The binder covers a patch of RecU, a Holliday junction resolvase, where strands bearing aromatic and aliphatic side chains lie among loops and beside a helix.

Target sequence: MKNNKIIGNEFEKEFALYLQERGMFVYNLPNKYTGQPFDIIAVKNNVFYAFECKHCNNNYFRLNRVEDNQIQVLRKLNKASTSNYYFVFKFDDCIRFCHVDYIENCIKISRKNIKKEELKEIEVLLNEIKALEMIL

Starting binder, a 72-residue minibinder: DSLKEEAARLWREIQKIPDNEDWVDVFIELPEIIRELANSPDSDLSDEENFLKALQEVLKKKKKKKKKKKKK

Folding the sequences together gives this model.
């Protein structure tokens, strides 16, 4: 059985390829520094995206997996302007996502978990990105 | 020179400048700079080239801030 760190690194690479196959420029951040909010930067049609990748062994995400210094950075980013900053979650059968604002709000109200069913499938985000191309 | 290798080099240079606010500045400034580059007349740069330029601008801003703090 692979340890969680190896499995998490595999998902990050998988998701980066997934984005690249859909025409995005993708930059995997080379090192995980203290407070680093995201694993992946992506750009398409001059629109900037960032993603934090979380592999989930169960059908829920434990919010204590978001470290305090990461939370502080996310809060400041959410105040700055509209952002394309997301968490993406690998469950056994799907990839789901939410905006970082959702994560911050869940932590603010002292939730312990987010269930898979609360999260949208990644295809929703990709369709939104395609729709943005039609306007730009 | 690979644009990917230059991006990695610039990213490492940005990370060498210690500041507790580094992540906020990076993730606020990069998308703003990319939008500004996209609005330039006659821009024909790829998303990768724009990202590279944005990293260069972030690094310049961080070095300028560091010099200003030293003069105090």
């Amino acid at each position: 059985m692979k340890n969680n760190k190896i499995i998490g690194n595999e998902f990050e690479k998988e998701f980066a390829l997934y984005l690249q196959e859909r025409g995005m420029f993708v930059y995997n951040l080379p090192n995980k520094y203290t407070g680093q909010p995201f694993d992946i930067i992506a750009v398409k049609n001059n629109v900037f995206y960032a993603f934090e990748c979380k592999h989930c062994n169960n059908n829920y995400f434990r919010l204590n997996r978001v470290e305090d210094n990461q939370i502080q950075v996310l809060r400041k980013l959410n105040k700055a302007s509209t952002s394309n900053y997301y968490f993406v979650f690998k469950f056994d059968d799907c990839i789901r996502f939410c905006h970082v604002d959702y994560i911050e709000n869940c932590i603010k109200i002292s939730r312990k978990n987010i269930k898979k069913e609360e999260l949208k499938e990644i295809e929703v985000l990709l369709n939104e990105i395609k729709a943005l191309e039609m306007i730009l | 020179d690979s644009l990917k290798e230059e991006a990695a080099r610039l990213w490492r240079e940005i990370q060498k400048i210690p500041d507790n606010e580094d992540w906020v500045d990076v993730f606020i400034e990069l998308p703003e700079i990319i939008r500004e580059l996209a609005n330039s007349p006659d821009s024909d740069l790829s998303d990768e080239e724009n990202f590279l330029k944005a990293l260069q601008e972030v690094l310049k801003k961080k070095k300028k801030k560091k010099k200003k703090k030293k003069k105090k």

Every structure and every effect on binding described here comes from computation, not from measurement.

Three binder helices meet this patch. Helix 1 lays W11 against target Y27, L29, P30 and I41. Helix 2 runs from target K76 past F48 to N46, and helix 3 sits by target F25 and V43. Each trial makes one or two swaps in the parent, the best design so far.

In trial 1, introducing F27->E + F51->L is predicted to lower binding sharply. In the parent, binder F27 nestles among target P37, F38, I41, F48, A50, L77 and Y85, while binder F51 rests on target F25, Y27 and I41. The variant cannot be placed reliably on the target. Burying a charge in an oily pocket is a plausible cause, though the two swaps are not separated here.

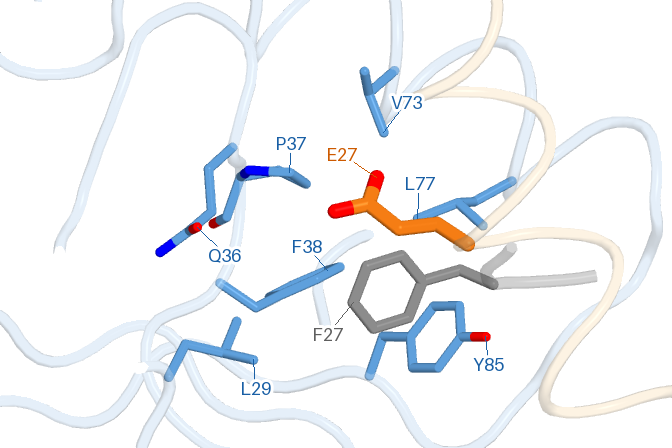
F27->E near target P37, F38, L77 and Y85, with the old side chain gray, the new one orange and target residues blue. Here and below, any dashes link polar atoms that lie close in one sampled model; the description keeps to bonds found in a majority of the models.

If V24->A + F27->Y is made, as in trial 2, the binder is expected to bind about equally well. Alanine at 24 keeps target K76 but gives up V73. Tyrosine retains most of the pocket contacts and adds a hydrogen bond to target Q36, suggesting there is room for a hydroxyl. The parent stays.

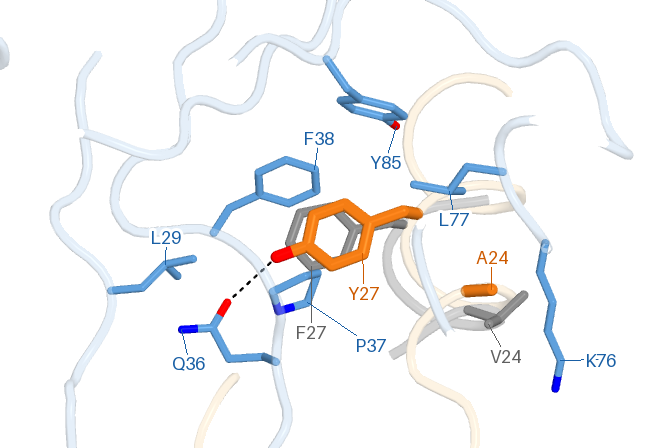
V24->A + F27->Y with target Q36, F38, K76 and Y85.

All told, the P31->L + D47->H variant of trial 3 binds far more weakly in the model. Binder P31 originally touches target F48, and binder D47 hydrogen-bonds to the backbone of target N45 and N46. Histidine may be a poor substitute for a compact carboxylate against that loop, but no dependable structure emerges and either swap could be responsible.

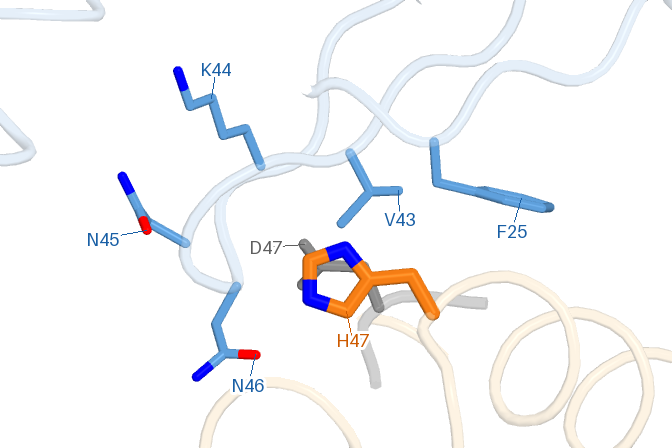
D47->H beside target V43, K44, N45 and N46.

Introducing F27->A + L30->F in trial 4 greatly lowers predicted binding. Alanine removes the ring from the pocket, while phenylalanine enlarges a side chain that already lies against target F48. A cavity and crowding are both possible, but the variant's position is too uncertain to tell.

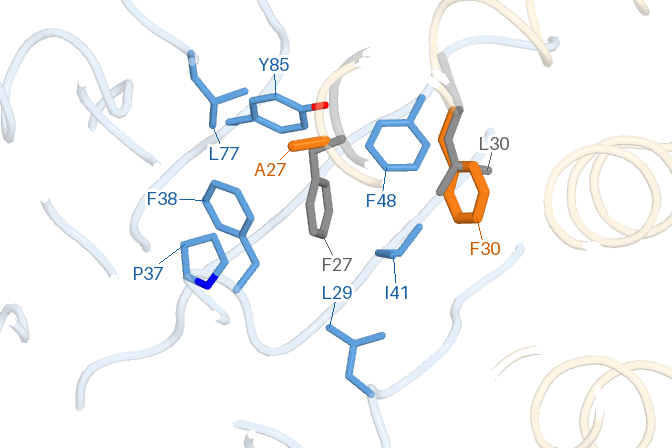
F27->A + L30->F among target F38, I41, F48 and Y85.

If A8->G + F27->V is made in trial 5, the binder is predicted to bind worse. Binder position 8, which only grazes target Y27 as alanine, gains a backbone hydrogen bond to it. Valine, however, reaches only target F38 and L77, and binder W23 loses its bond to the backbone of target T34. An underfilled pocket is the likely cost.

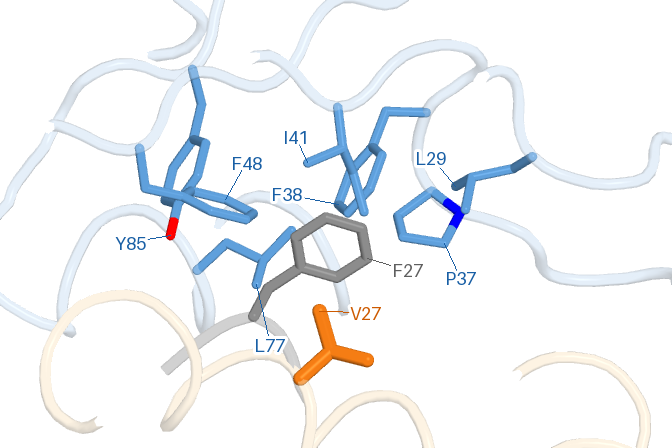
F27->V with target P37, F38, L77 and Y85.

The A38->G variant of trial 6 is computed to bind more strongly. Alanine on helix 2 leans on target N46, whereas glycine hydrogen-bonds to it through the backbone. Removing the methyl group may let the helix settle closer to this loop. The gain comes despite losing the contact of binder W11 with target Y27 and the salt bridge from binder E21 to target K76. This variant becomes the parent.

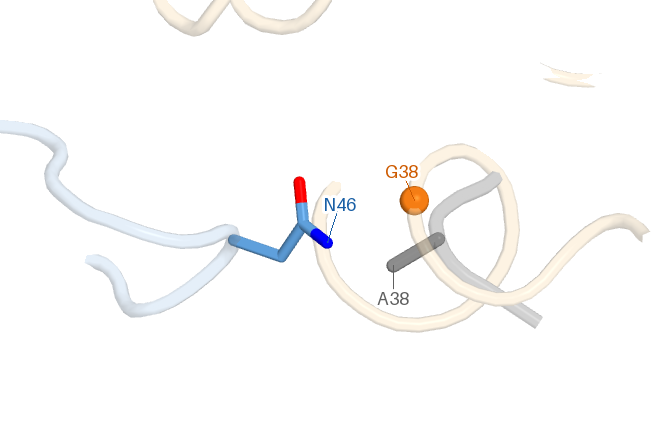
A38->G next to target N46.

In trial 7, introducing F51->N is expected to lower binding severely. The phenylalanine on helix 3 covers target F25, Y27 and I41; asparagine touches only F25 and V43. Because this swap comes alone, the loss belongs to it, probably because a small polar amide covers a hydrophobic strand surface poorly.

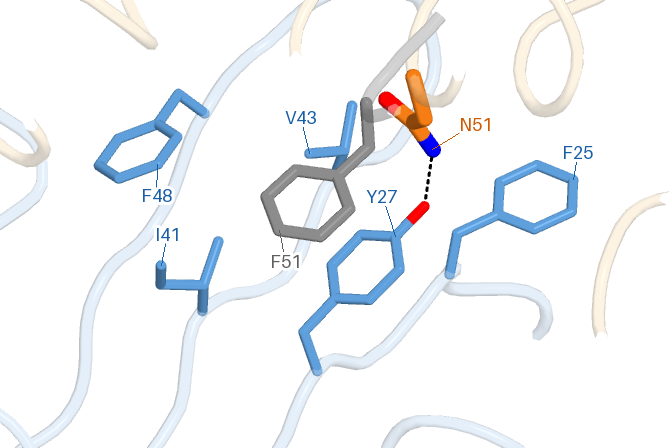
F51->N facing target F25, Y27, I41 and V43.

If Q15->G + F51->L is made in trial 8, predicted binding stays about the same. Glycine nearly abandons the contact glutamine makes with target Y33. Leucine loses target Y27 but keeps F25 and I41 and adds V43. Compared with asparagine, this suggests that hydrophobic bulk matters more than a ring at 51, and it points to F27->E as the main trouble in trial 1. Neither swap is kept.

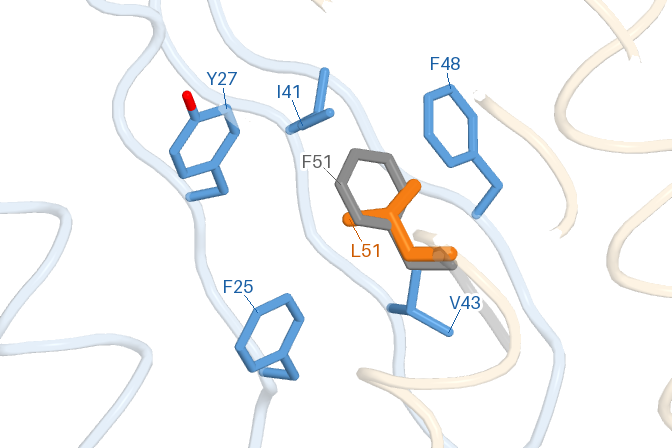
F51->L facing target F25, Y27, I41 and V43.

All told, the I28->E + I34->V variant of trial 9 is predicted to bind more strongly. Isoleucine at 28 touches only target A80, while glutamate lies along L77, N78 and S81 and hydrogen-bonds to the N78 backbone. Valine at 34 keeps target N46 and F48 but releases V43. Binder N20 also gains a bond to target Q72, and binder E21 regains its salt bridge. A polar group seems to suit the pocket's rim, although neither swap is tested alone. Both pass into the new parent.

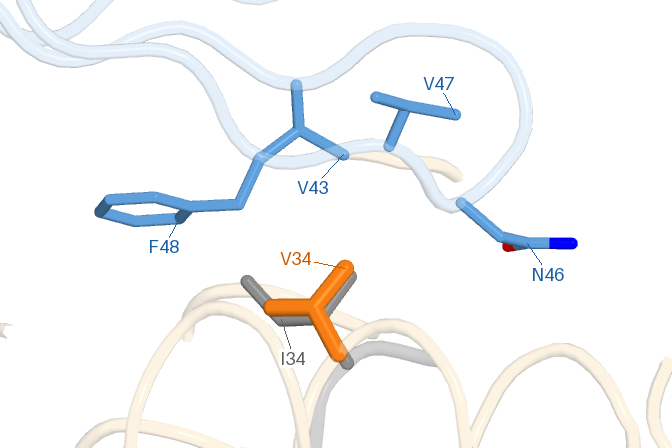
I34->V near target V43, N46 and F48.

Introducing F27->Y alone in trial 10 leaves modelled binding essentially intact. Tyrosine again bonds to target Q36 and here adds contact with L77, while binder W23 loses target P37. An extra hydrogen bond need not help, since it may only repay the cost of stripping water from the hydroxyl. The parent keeps phenylalanine.

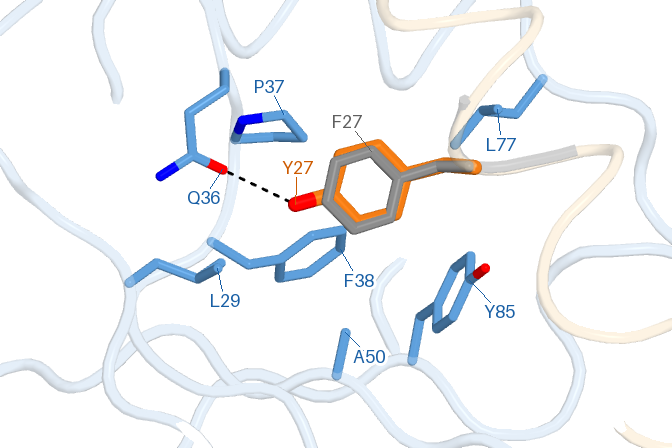
F27->Y among target Q36, P37, L77 and Y85.

If E21->Y + P31->R is made in trial 11, the binder is expected to bind about as well as the parent. Tyrosine forfeits the salt bridge to target K76 and finds no lasting partner. Arginine preserves proline's contacts with target F48 and Y85 and hydrogen-bonds to Y85, while binder F27 loses its backbone bond to that residue. Gains and losses may cancel, and the parent is unchanged.

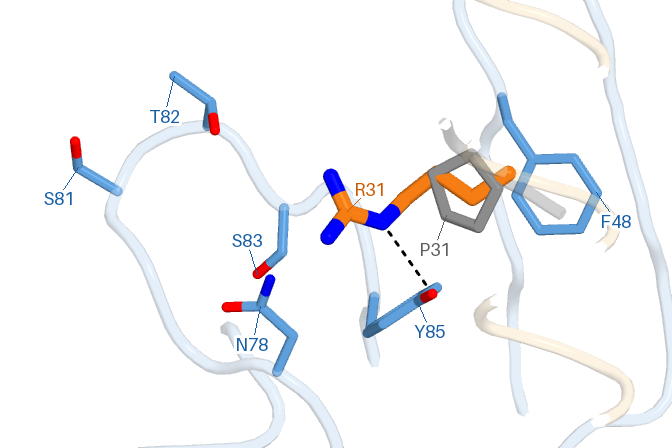
P31->R with target F48, T82 and Y85.

The N20->M + P31->F variant of trial 12 binds more weakly in the model. Methionine trades the hydrogen bond to target Q72 for contact with N69. Phenylalanine at 31 touches target F48 and T82 but not Y85, and binder F27 also stops resting against Y85. Either the missing polar bond or the disturbed packing could account for the decline.

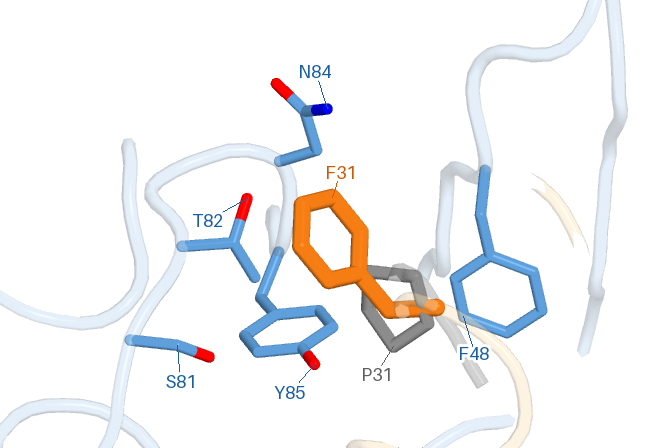
P31->F with target F48, T82 and Y85.

In trial 13, introducing K4->R is predicted to leave binding about where it is. Lysine on helix 1 only brushes target F25, V26 and Y27, whereas arginine hydrogen-bonds to the V26 backbone. Such a peripheral bond from a flexible side chain probably competes with water. The swap is not carried forward.

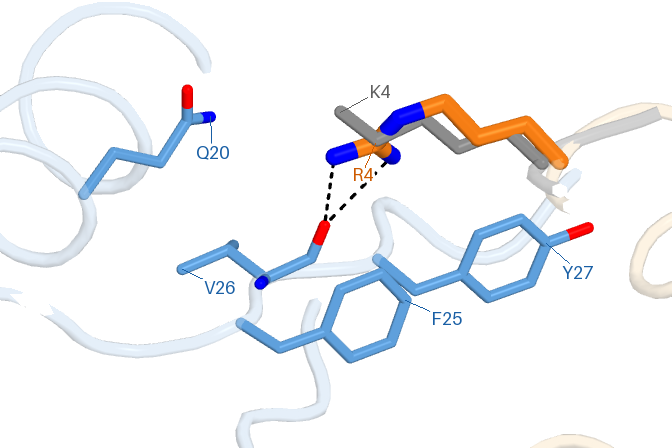
K4->R beside target F25, V26 and Y27.

If L30->F + V34->F is made in trial 14, the binder is computed to bind far worse. Position 30 still meets target F48, but position 34 shifts from F48 to V43. Nearby, binder D47 loses target V43 and binder N50 loses its hydrogen bond to target N46. Two added rings may be too bulky for this close-fitting region.

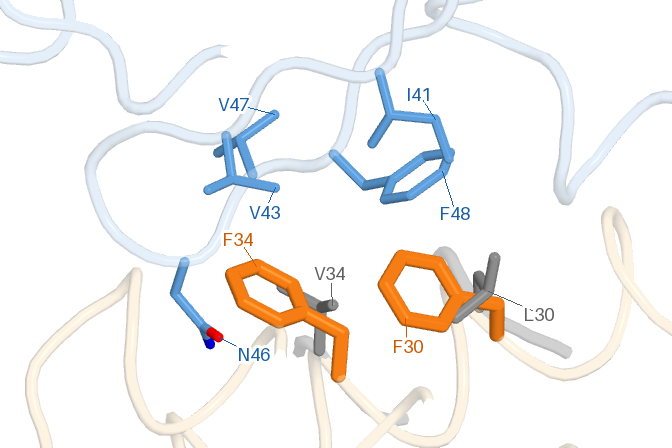
L30->F + V34->F against target V43, N46 and F48.

All told, the L30->M + V34->A variant of trial 15 is expected to bind far more weakly. Both parent residues press on target F48, and valine also meets N46. A flexible methionine and a short alanine might enclose that ring less well, but there is no trustworthy bound arrangement to confirm it.

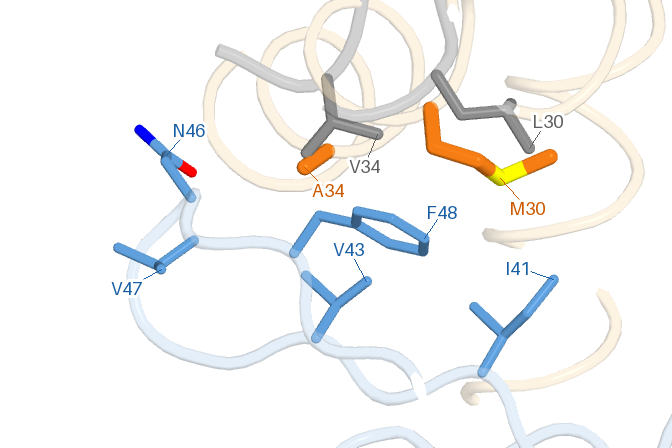
L30->M + V34->A against target V43, N46 and F48.

Introducing A7->L + A8->D in trial 16 raises predicted binding. Both helix 1 positions face target Y27. Leucine keeps alanine's contact and adds a backbone hydrogen bond, while aspartate keeps the backbone bond at 8 and adds one through its side chain. Binder W11 and F27 also gain contact with target I41. Tyrosine offers both an oily ring and polar groups, which may explain why this mixed pair suits it. Both swaps enter the parent.

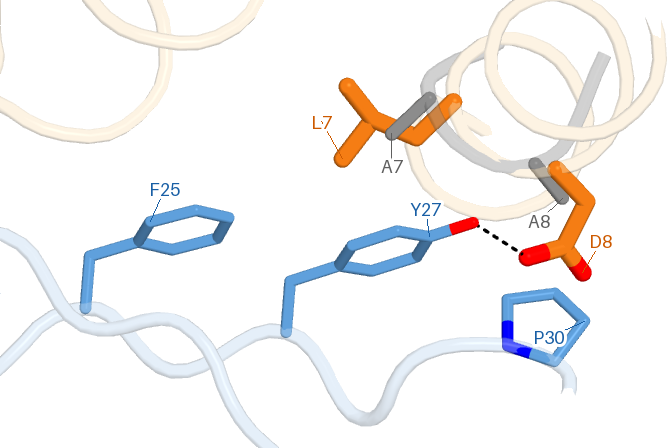
A7->L + A8->D near target F25, Y27 and P30.

If V34->A + N50->D is made in trial 17, the binder is predicted to bind far worse. Alanine keeps target F48 but no longer reaches N46, while aspartate preserves the hydrogen bond to N46. Binder P31 loses target F48, and binder E28 loses target S81. Looser packing or the new charge may contribute, but these modest changes do not fully explain so large a drop.

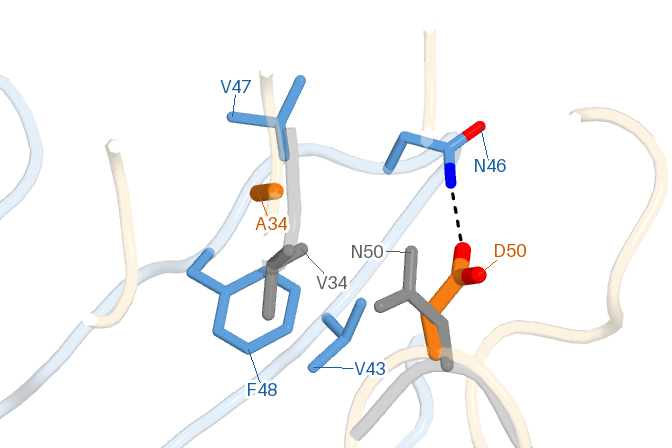
V34->A + N50->D beside target V43, N46 and F48.

The best design is that of trial 16, which carries A7->L + A8->D + I28->E + I34->V + A38->G. It is predicted to bind far better than the starting binder, and its interface is modelled with confidence.

Final sequence: DSLKEELDRLWREIQKIPDNEDWVDVFEELPEIVRELGNSPDSDLSDEENFLKALQEVLKKKKKKKKKKKKK

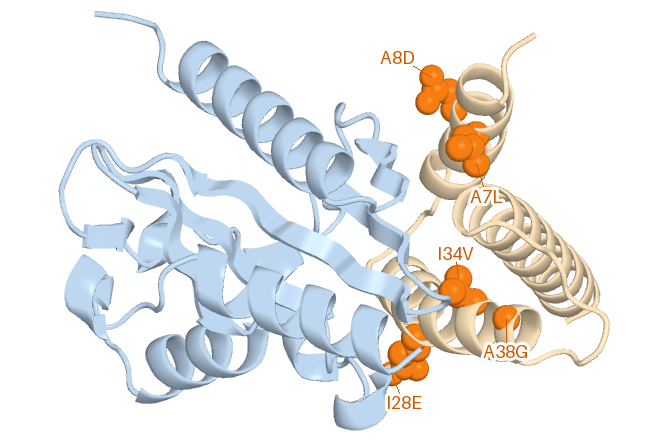
The whole final complex, with the target pale blue, the binder pale orange and side chains that differ from the start as orange spheres.

The predictions favor a hydrophobic center with polar edges. At the center, binder position 27 needs an aromatic ring, phenylalanine or tyrosine, for the pocket formed by target P37, F38, F48 and Y85. Binder position 51 needs a sizeable hydrophobe, phenylalanine or leucine, over target F25 and I41. Binder L30, P31 and V34 fit around target F48, while W11 and W23 make broad contacts but are never swapped.

At the edges, the models prefer binder L7 with D8 against target Y27, binder E28 (tested together with V34) against target N78, and glycine at 38 beside target N46. The hydrogen bonds from binder N20, D47 and N50 look worth preserving. The predictions argue against asparagine at 51 and, on the less direct evidence of paired swaps, against small or charged residues at 27, replacing leucine at 30, and either alanine or phenylalanine at 34.